# Changes to an antibody Fv modelled against Fur-regulated basic protein A

The target was Fur-regulated basic protein A from Bacillaceae: MFGKDKIKKKSIDEELIQKIHQLKIEKNRMSTLIKNSVDLNDGVYVDQECINGKYFFLLREARYRKVKGIH

The starting Fv, numbered sequentially along each chain, was: VH: DVQLQESGPGLVKPSQSLSLTCSVTGYSITSDYYWSWIRQFPGNKLEWMGYIEADGTTTFNPSLKSRFSITRDTSKNQFFLKLNSVTTEDTATYYCTREPAGEPSSGFWGQGTSVTVSS VL: DIQLTQTTSSLSASLGDRVTISCRASQDVYLLLNWYQQKPDGTVKLLIYYADNLQSGVPSRFTASGSGRDYSLAISNLEQEDIATYFCQQMLYSPETFGGGTKLEIK

All structures and outcomes described here were computed, and none was measured in an experiment.

Mutant 1. Light Y30R + light S94I was made from the starting Fv, the first working design. Y30, in CDR-L1, had rested against target I17, while S94, in CDR-L3, had no consistent contact. Predicted binding was reduced, and the pair was dropped. The complex could not be modelled with confidence. Arginine may be a poor substitute for a ring beside an isoleucine, but either change could have been responsible.

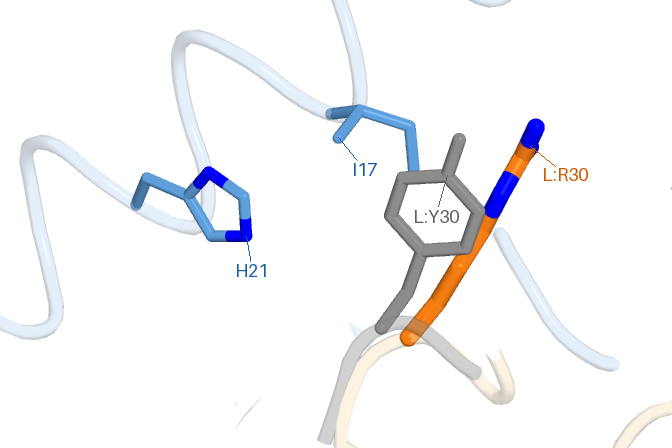
Light Y30R is shown near target I17 and H21, with the old side chain gray, the new one orange and target residues blue. These views use one predicted model apiece and draw its polar contacts as dashes; the text counts only contacts that most of the models share.

Mutant 2. In heavy Y51N + light N53P, the tyrosine in CDR-H2 had only grazed target R63 and V67, and the asparagine in CDR-L2 had lain against target F56. This mutant was inferior by the score and was set aside, with no reliable binding geometry. Proline restricts the backbone and may have distorted its loop, although losing the large tyrosine could also have mattered.

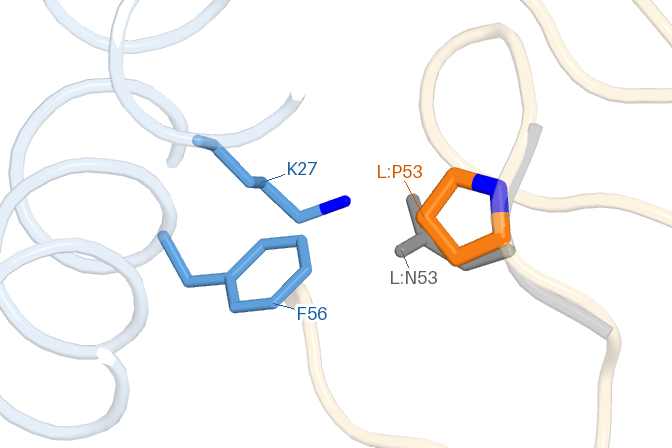
Light N53P is shown with target K27 and F56.

Mutant 3. Light N53E changed the same CDR-L2 asparagine beside target F56, this time alone. Predicted binding was improved, and the mutant became the working design. The glutamate kept the F56 contact and added a salt bridge to target K27. Its extra length and negative charge probably let it reach the lysine while its methylene groups stayed against the ring.

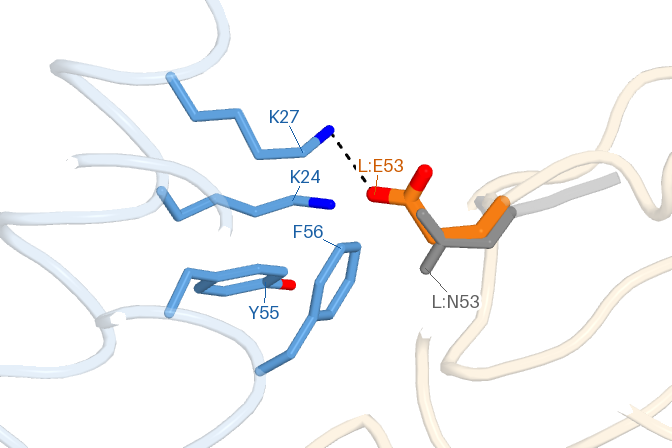
Light N53E is shown with target K24, K27, Y55 and F56.

Mutant 4. Light Y30K + light L31E placed opposite charges side by side in CDR-L1. In the working design, Y30 had contacted target I17, and L31 had brushed I20, Y55 and L59. The pair was predicted to be strongly deleterious and was discarded. No dependable model of the complex emerged. Charged groups are costly to strip of water, which may have made them unsuitable for this largely nonpolar patch, though their separate effects were unknown.

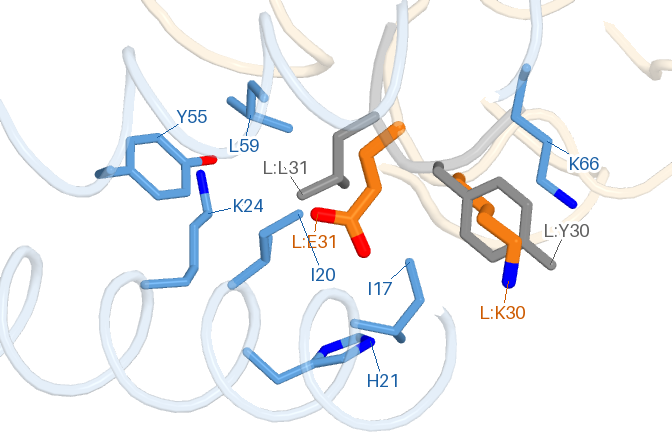
Light Y30K + light L31E is overlaid on the earlier design's pose, with target residues including I17, I20, Y55 and L59.

Mutant 5. Light L32V shortened a CDR-L1 leucine that had leaned on target L59 and R63. Predicted binding was essentially unchanged, so the working design kept leucine. Valine made only a glancing contact with L59, while light L92 gained one with target A62. Either the leucine had contributed little or the new contact offset the loss.

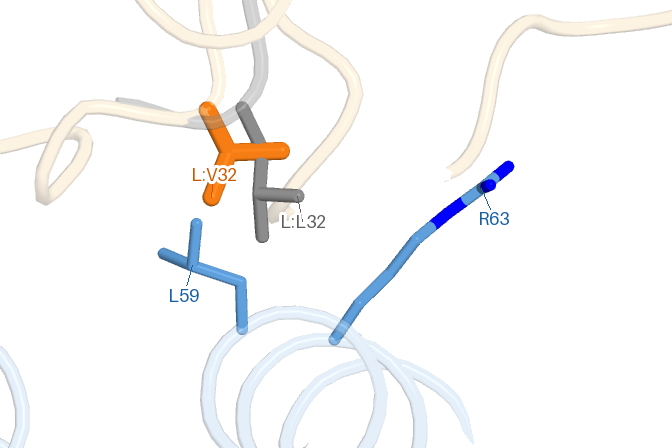
Light L32V is shown with target L59 and R63.

Mutant 6. Heavy A101Q + light Y30F altered a CDR-H3 alanine that had scarcely reached target R60 and the tyrosine beside target I17. The result was superior by the score, and both changes entered the working design. Q101 now lay along R60, and F30 preserved the I17 contact. The longer glutamine may have added useful surface, and a ring without a hydroxyl may have suited the isoleucine, but neither change was tested alone.

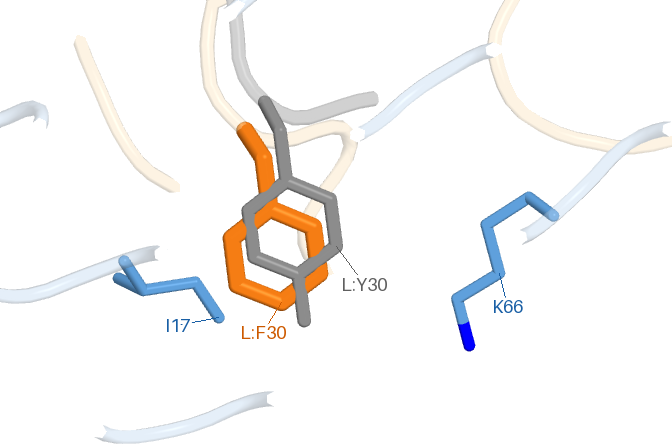
Light Y30F is shown with target I17 and K66.

Mutant 7. Heavy E53Q + heavy G102Y replaced a CDR-H2 glutamate that had formed a salt bridge with target K68 and a CDR-H3 glycine at the fringe of target F56. Predicted binding fell sharply, and neither change was kept. The placement of the Fv became uncertain. Glutamine resembles glutamate in shape but cannot form a salt bridge, and tyrosine might have crowded the loop, so there were two plausible causes.

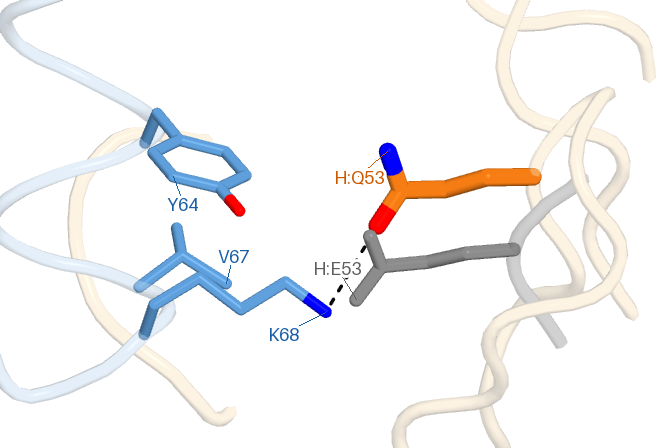
Heavy E53Q is shown with target Y64, V67 and K68.

Mutant 8. Heavy Y34N exchanged a CDR-H1 ring that had pressed against target R63 for a small amide. The change was expected to hurt binding, and tyrosine stayed. Asparagine hardly reached R63. An aromatic face can lie along an arginine's chain or its flat charged group, and the shorter residue probably could not provide that support.

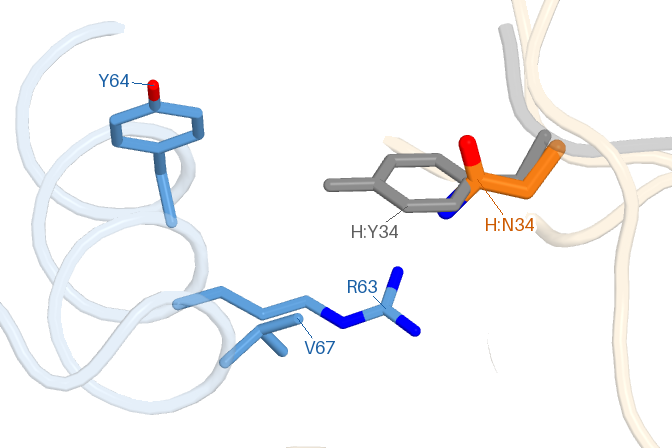
Heavy Y34N is shown with target R63, Y64 and V67.

Mutant 9. Heavy G102S + light L92M involved the glycine near target F56 and a CDR-L3 leucine that had rested on target K66. The mutant proved inferior by the score and was not adopted. Yet S102 now sat against F56, and M92 touched both A62 and K66, so the contacts did not explain the result. One possibility was that CDR-H3 needed glycine's backbone freedom, though position 102 was never changed alone.

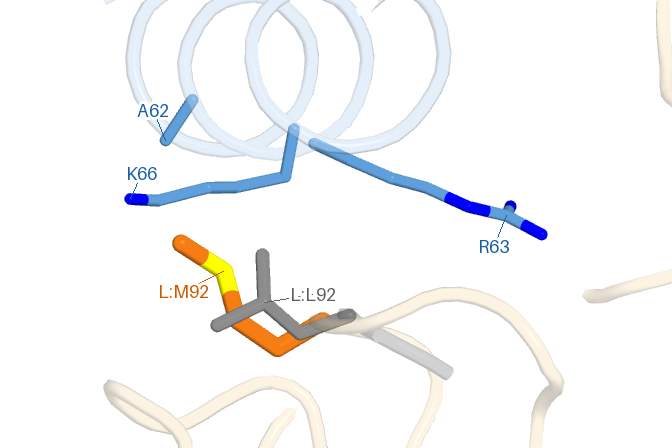
Light L92M is shown with target A62, R63 and K66.

Mutant 10. Light Y50L substituted the CDR-L2 tyrosine that had covered target F56 and L59. Predicted binding was greatly reduced, and the tyrosine was retained. The mutant had no trustworthy docked arrangement. Since leucine is also hydrophobic, the site seemed to need something more specific, probably a broad, flat ring spanning both target residues.

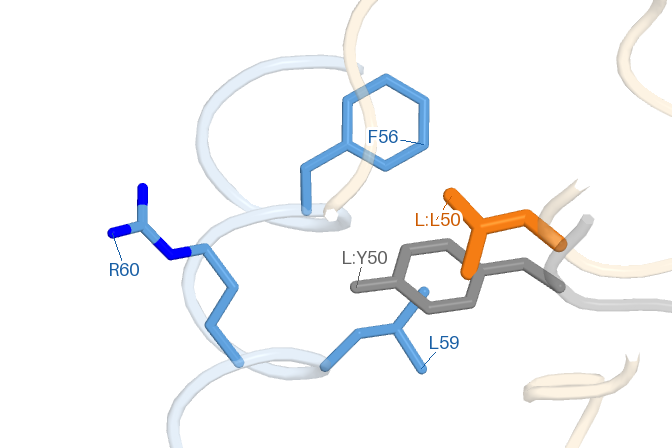
Light Y50L is shown with target F56, L59 and R60.

Mutant 11. Light L32Y put an aromatic ring in place of the leucine against target L59 and R63. This was predicted to be highly beneficial and gave the new working design. Tyrosine kept both contacts, reached target I12 and hydrogen-bonded to the L59 backbone. Elsewhere, heavy D55 gained a salt bridge and heavy T57 a hydrogen bond to target K68, while the light L92 backbone hydrogen-bonded to target K66. The ring probably filled space that leucine and valine had left open, helping to seat both chains.

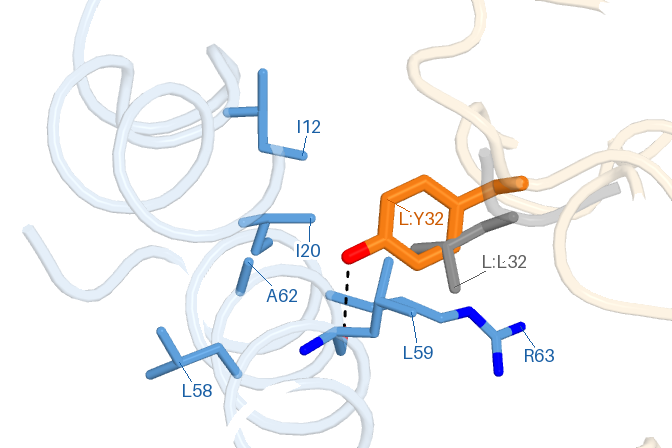
Light L32Y is shown with target I12, I20, L58, L59, A62 and R63.

Mutant 12. Light L31Q introduced a polar amide where leucine had by now settled against target H21. The mutant was far inferior by the score and was abandoned. Glutamine only skimmed target K24. Light Y32, Y50 and E53 found new contacts, but heavy Y34 lost R63, and heavy D55 and T57 lost K68. A nonpolar residue at light 31 may therefore have helped hold the whole Fv in position.

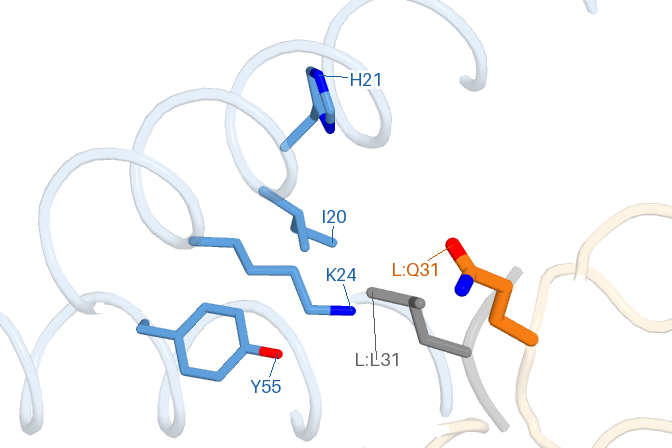
Light L31Q is shown with target I20, H21, K24 and Y55.

Mutant 13. Light D52G removed the CDR-L2 side chain that had formed a salt bridge with target K24. The change was predicted to be neutral, and the working design kept aspartate. Glycine made no lasting target contact. The bridge had apparently added little, as can happen when water competes well for both charges.

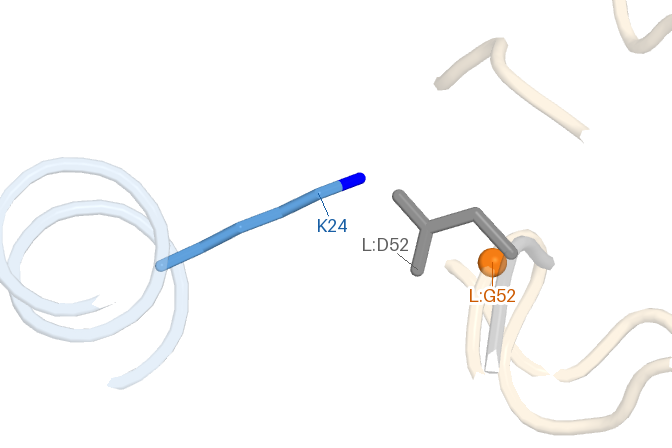
Light D52G is shown with target K24.

Mutant 14. Heavy D32T + light Y49W changed a CDR-H1 aspartate paired with target R60 and a framework tyrosine in faint contact with target F56. Together they were expected to hurt binding badly, and both were left out. T32 lost the salt bridge, and W49 came no more firmly onto F56. Heavy E103 left F56 to pair with R60, while heavy Y34 lost R63 and heavy T57 lost K68. The missing charge or the bulkier ring could each have prompted this rearrangement.

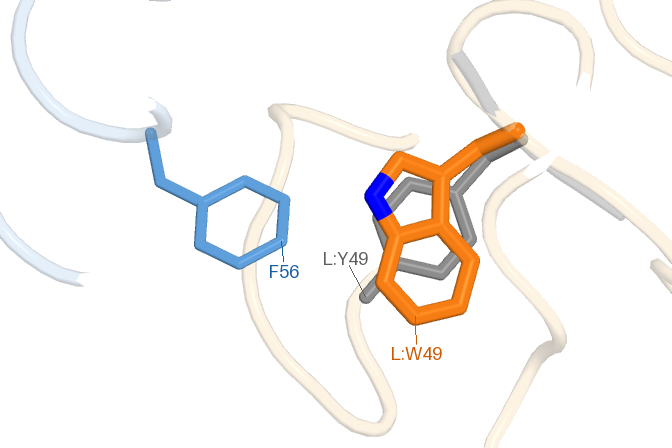
Light Y49W is shown with target F56.

Mutant 15. Heavy E103V replaced a CDR-H3 glutamate that had lain against target F56. Predicted binding stayed about level, and the change was not carried forward. Valine had no regular contact with the target, suggesting that the glutamate's contact had been dispensable and that a short hydrophobic residue offered nothing extra.

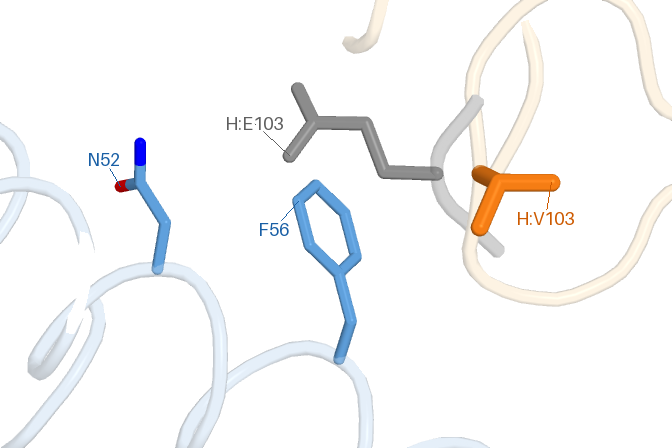
Heavy E103V is shown with target N52 and F56.

Mutant 16. Heavy E53A trimmed the glutamate paired with target K68 to a methyl group. This was predicted to be severely deleterious, so glutamate remained. Alanine no longer engaged the target. Light L92 gained a contact with R63, but heavy Y34 lost its own, and light F30 and Y32 both lost I12. As a single change, it pointed to this salt bridge as an anchor for the wider interface, unlike the one to K24.

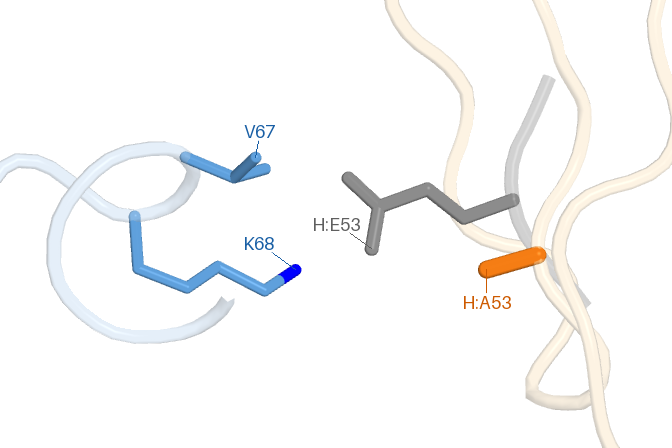
Heavy E53A is shown with target V67 and K68.

Mutant 17. Light Y32V shrank the tyrosine that had contacted target I12, L59 and R63 and hydrogen-bonded to the L59 backbone. Predicted binding dropped steeply, and tyrosine was kept. Valine retained only a slight touch on L59, light F30 lost I12, and heavy D55 and T57 lost K68. Valine had matched leucine earlier, so the advantage seemed to lie in tyrosine's reach and hydrogen bonding, which both lacked.

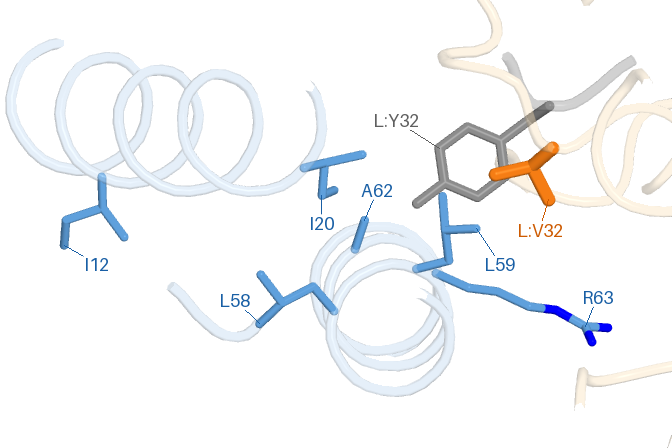
Light Y32V is shown with target I12, I20, L58, L59, A62 and R63.

Mutant 18. Heavy E53S + light D52S replaced the acidic partners of target K68 and K24, respectively. The mutant was much inferior by the score and was rejected, and its binding mode could not be established. Because light D52G had been neutral and heavy E53A strongly deleterious in the predictions, losing the heavy glutamate was the likelier cause.

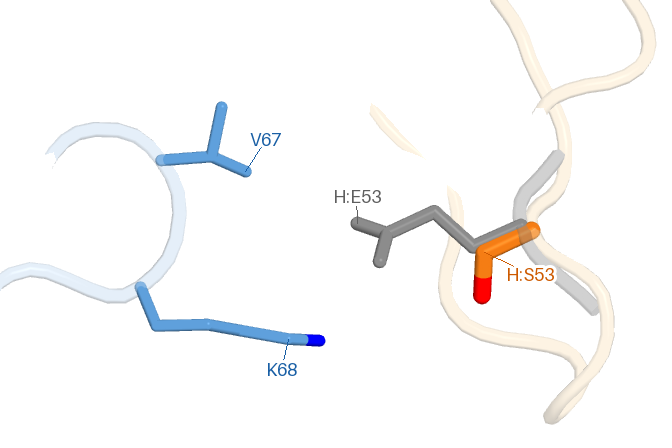
Heavy E53S is overlaid on the earlier design's pose, with target V67 and K68.

The best design overall was mutant 11, which carried heavy A101Q + light Y30F + light L32Y + light N53E. Its predicted binding was greatly improved over the start, and its interface was modelled with confidence.

Its sequence was: VH: DVQLQESGPGLVKPSQSLSLTCSVTGYSITSDYYWSWIRQFPGNKLEWMGYIEADGTTTFNPSLKSRFSITRDTSKNQFFLKLNSVTTEDTATYYCTREPQGEPSSGFWGQGTSVTVSS VL: DIQLTQTTSSLSASLGDRVTISCRASQDVFLYLNWYQQKPDGTVKLLIYYADELQSGVPSRFTASGSGRDYSLAISNLEQEDIATYFCQQMLYSPETFGGGTKLEIK

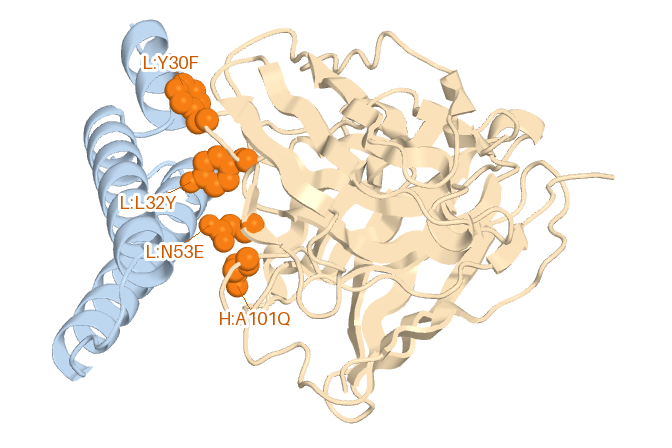
The whole final complex is shown with the target pale blue, the binder pale orange and the side chains that differ from the start as orange spheres.

The predictions favored aromatic rings over the target's helical surface: light Y32 against I12, L59 and R63, with a hydrogen bond to the L59 backbone; light Y50 across F56 and L59; and heavy Y34 along R63. Nearby, they favored nonpolar side chains, with light L31 against H21 and light F30, adopted together with heavy Q101, against I12 and I17.

Around the target's basic residues, they favored well-placed acids, most clearly heavy E53 at K68, supported by heavy D55 and T57, and light E53 at K27. Heavy D32 paired with R60 but was never changed alone, and heavy E99 and light E96 paired with R63 but went untested. Light D52 and heavy E103 could each be replaced at little predicted cost.

The changes to avoid, by these predictions, were shrinking the rings at light 32, light 50 or heavy 34, removing the charge at heavy 53 and making light 31 polar. Positive charge at light 30 and replacements for heavy G102 also fared poorly, though only alongside other changes.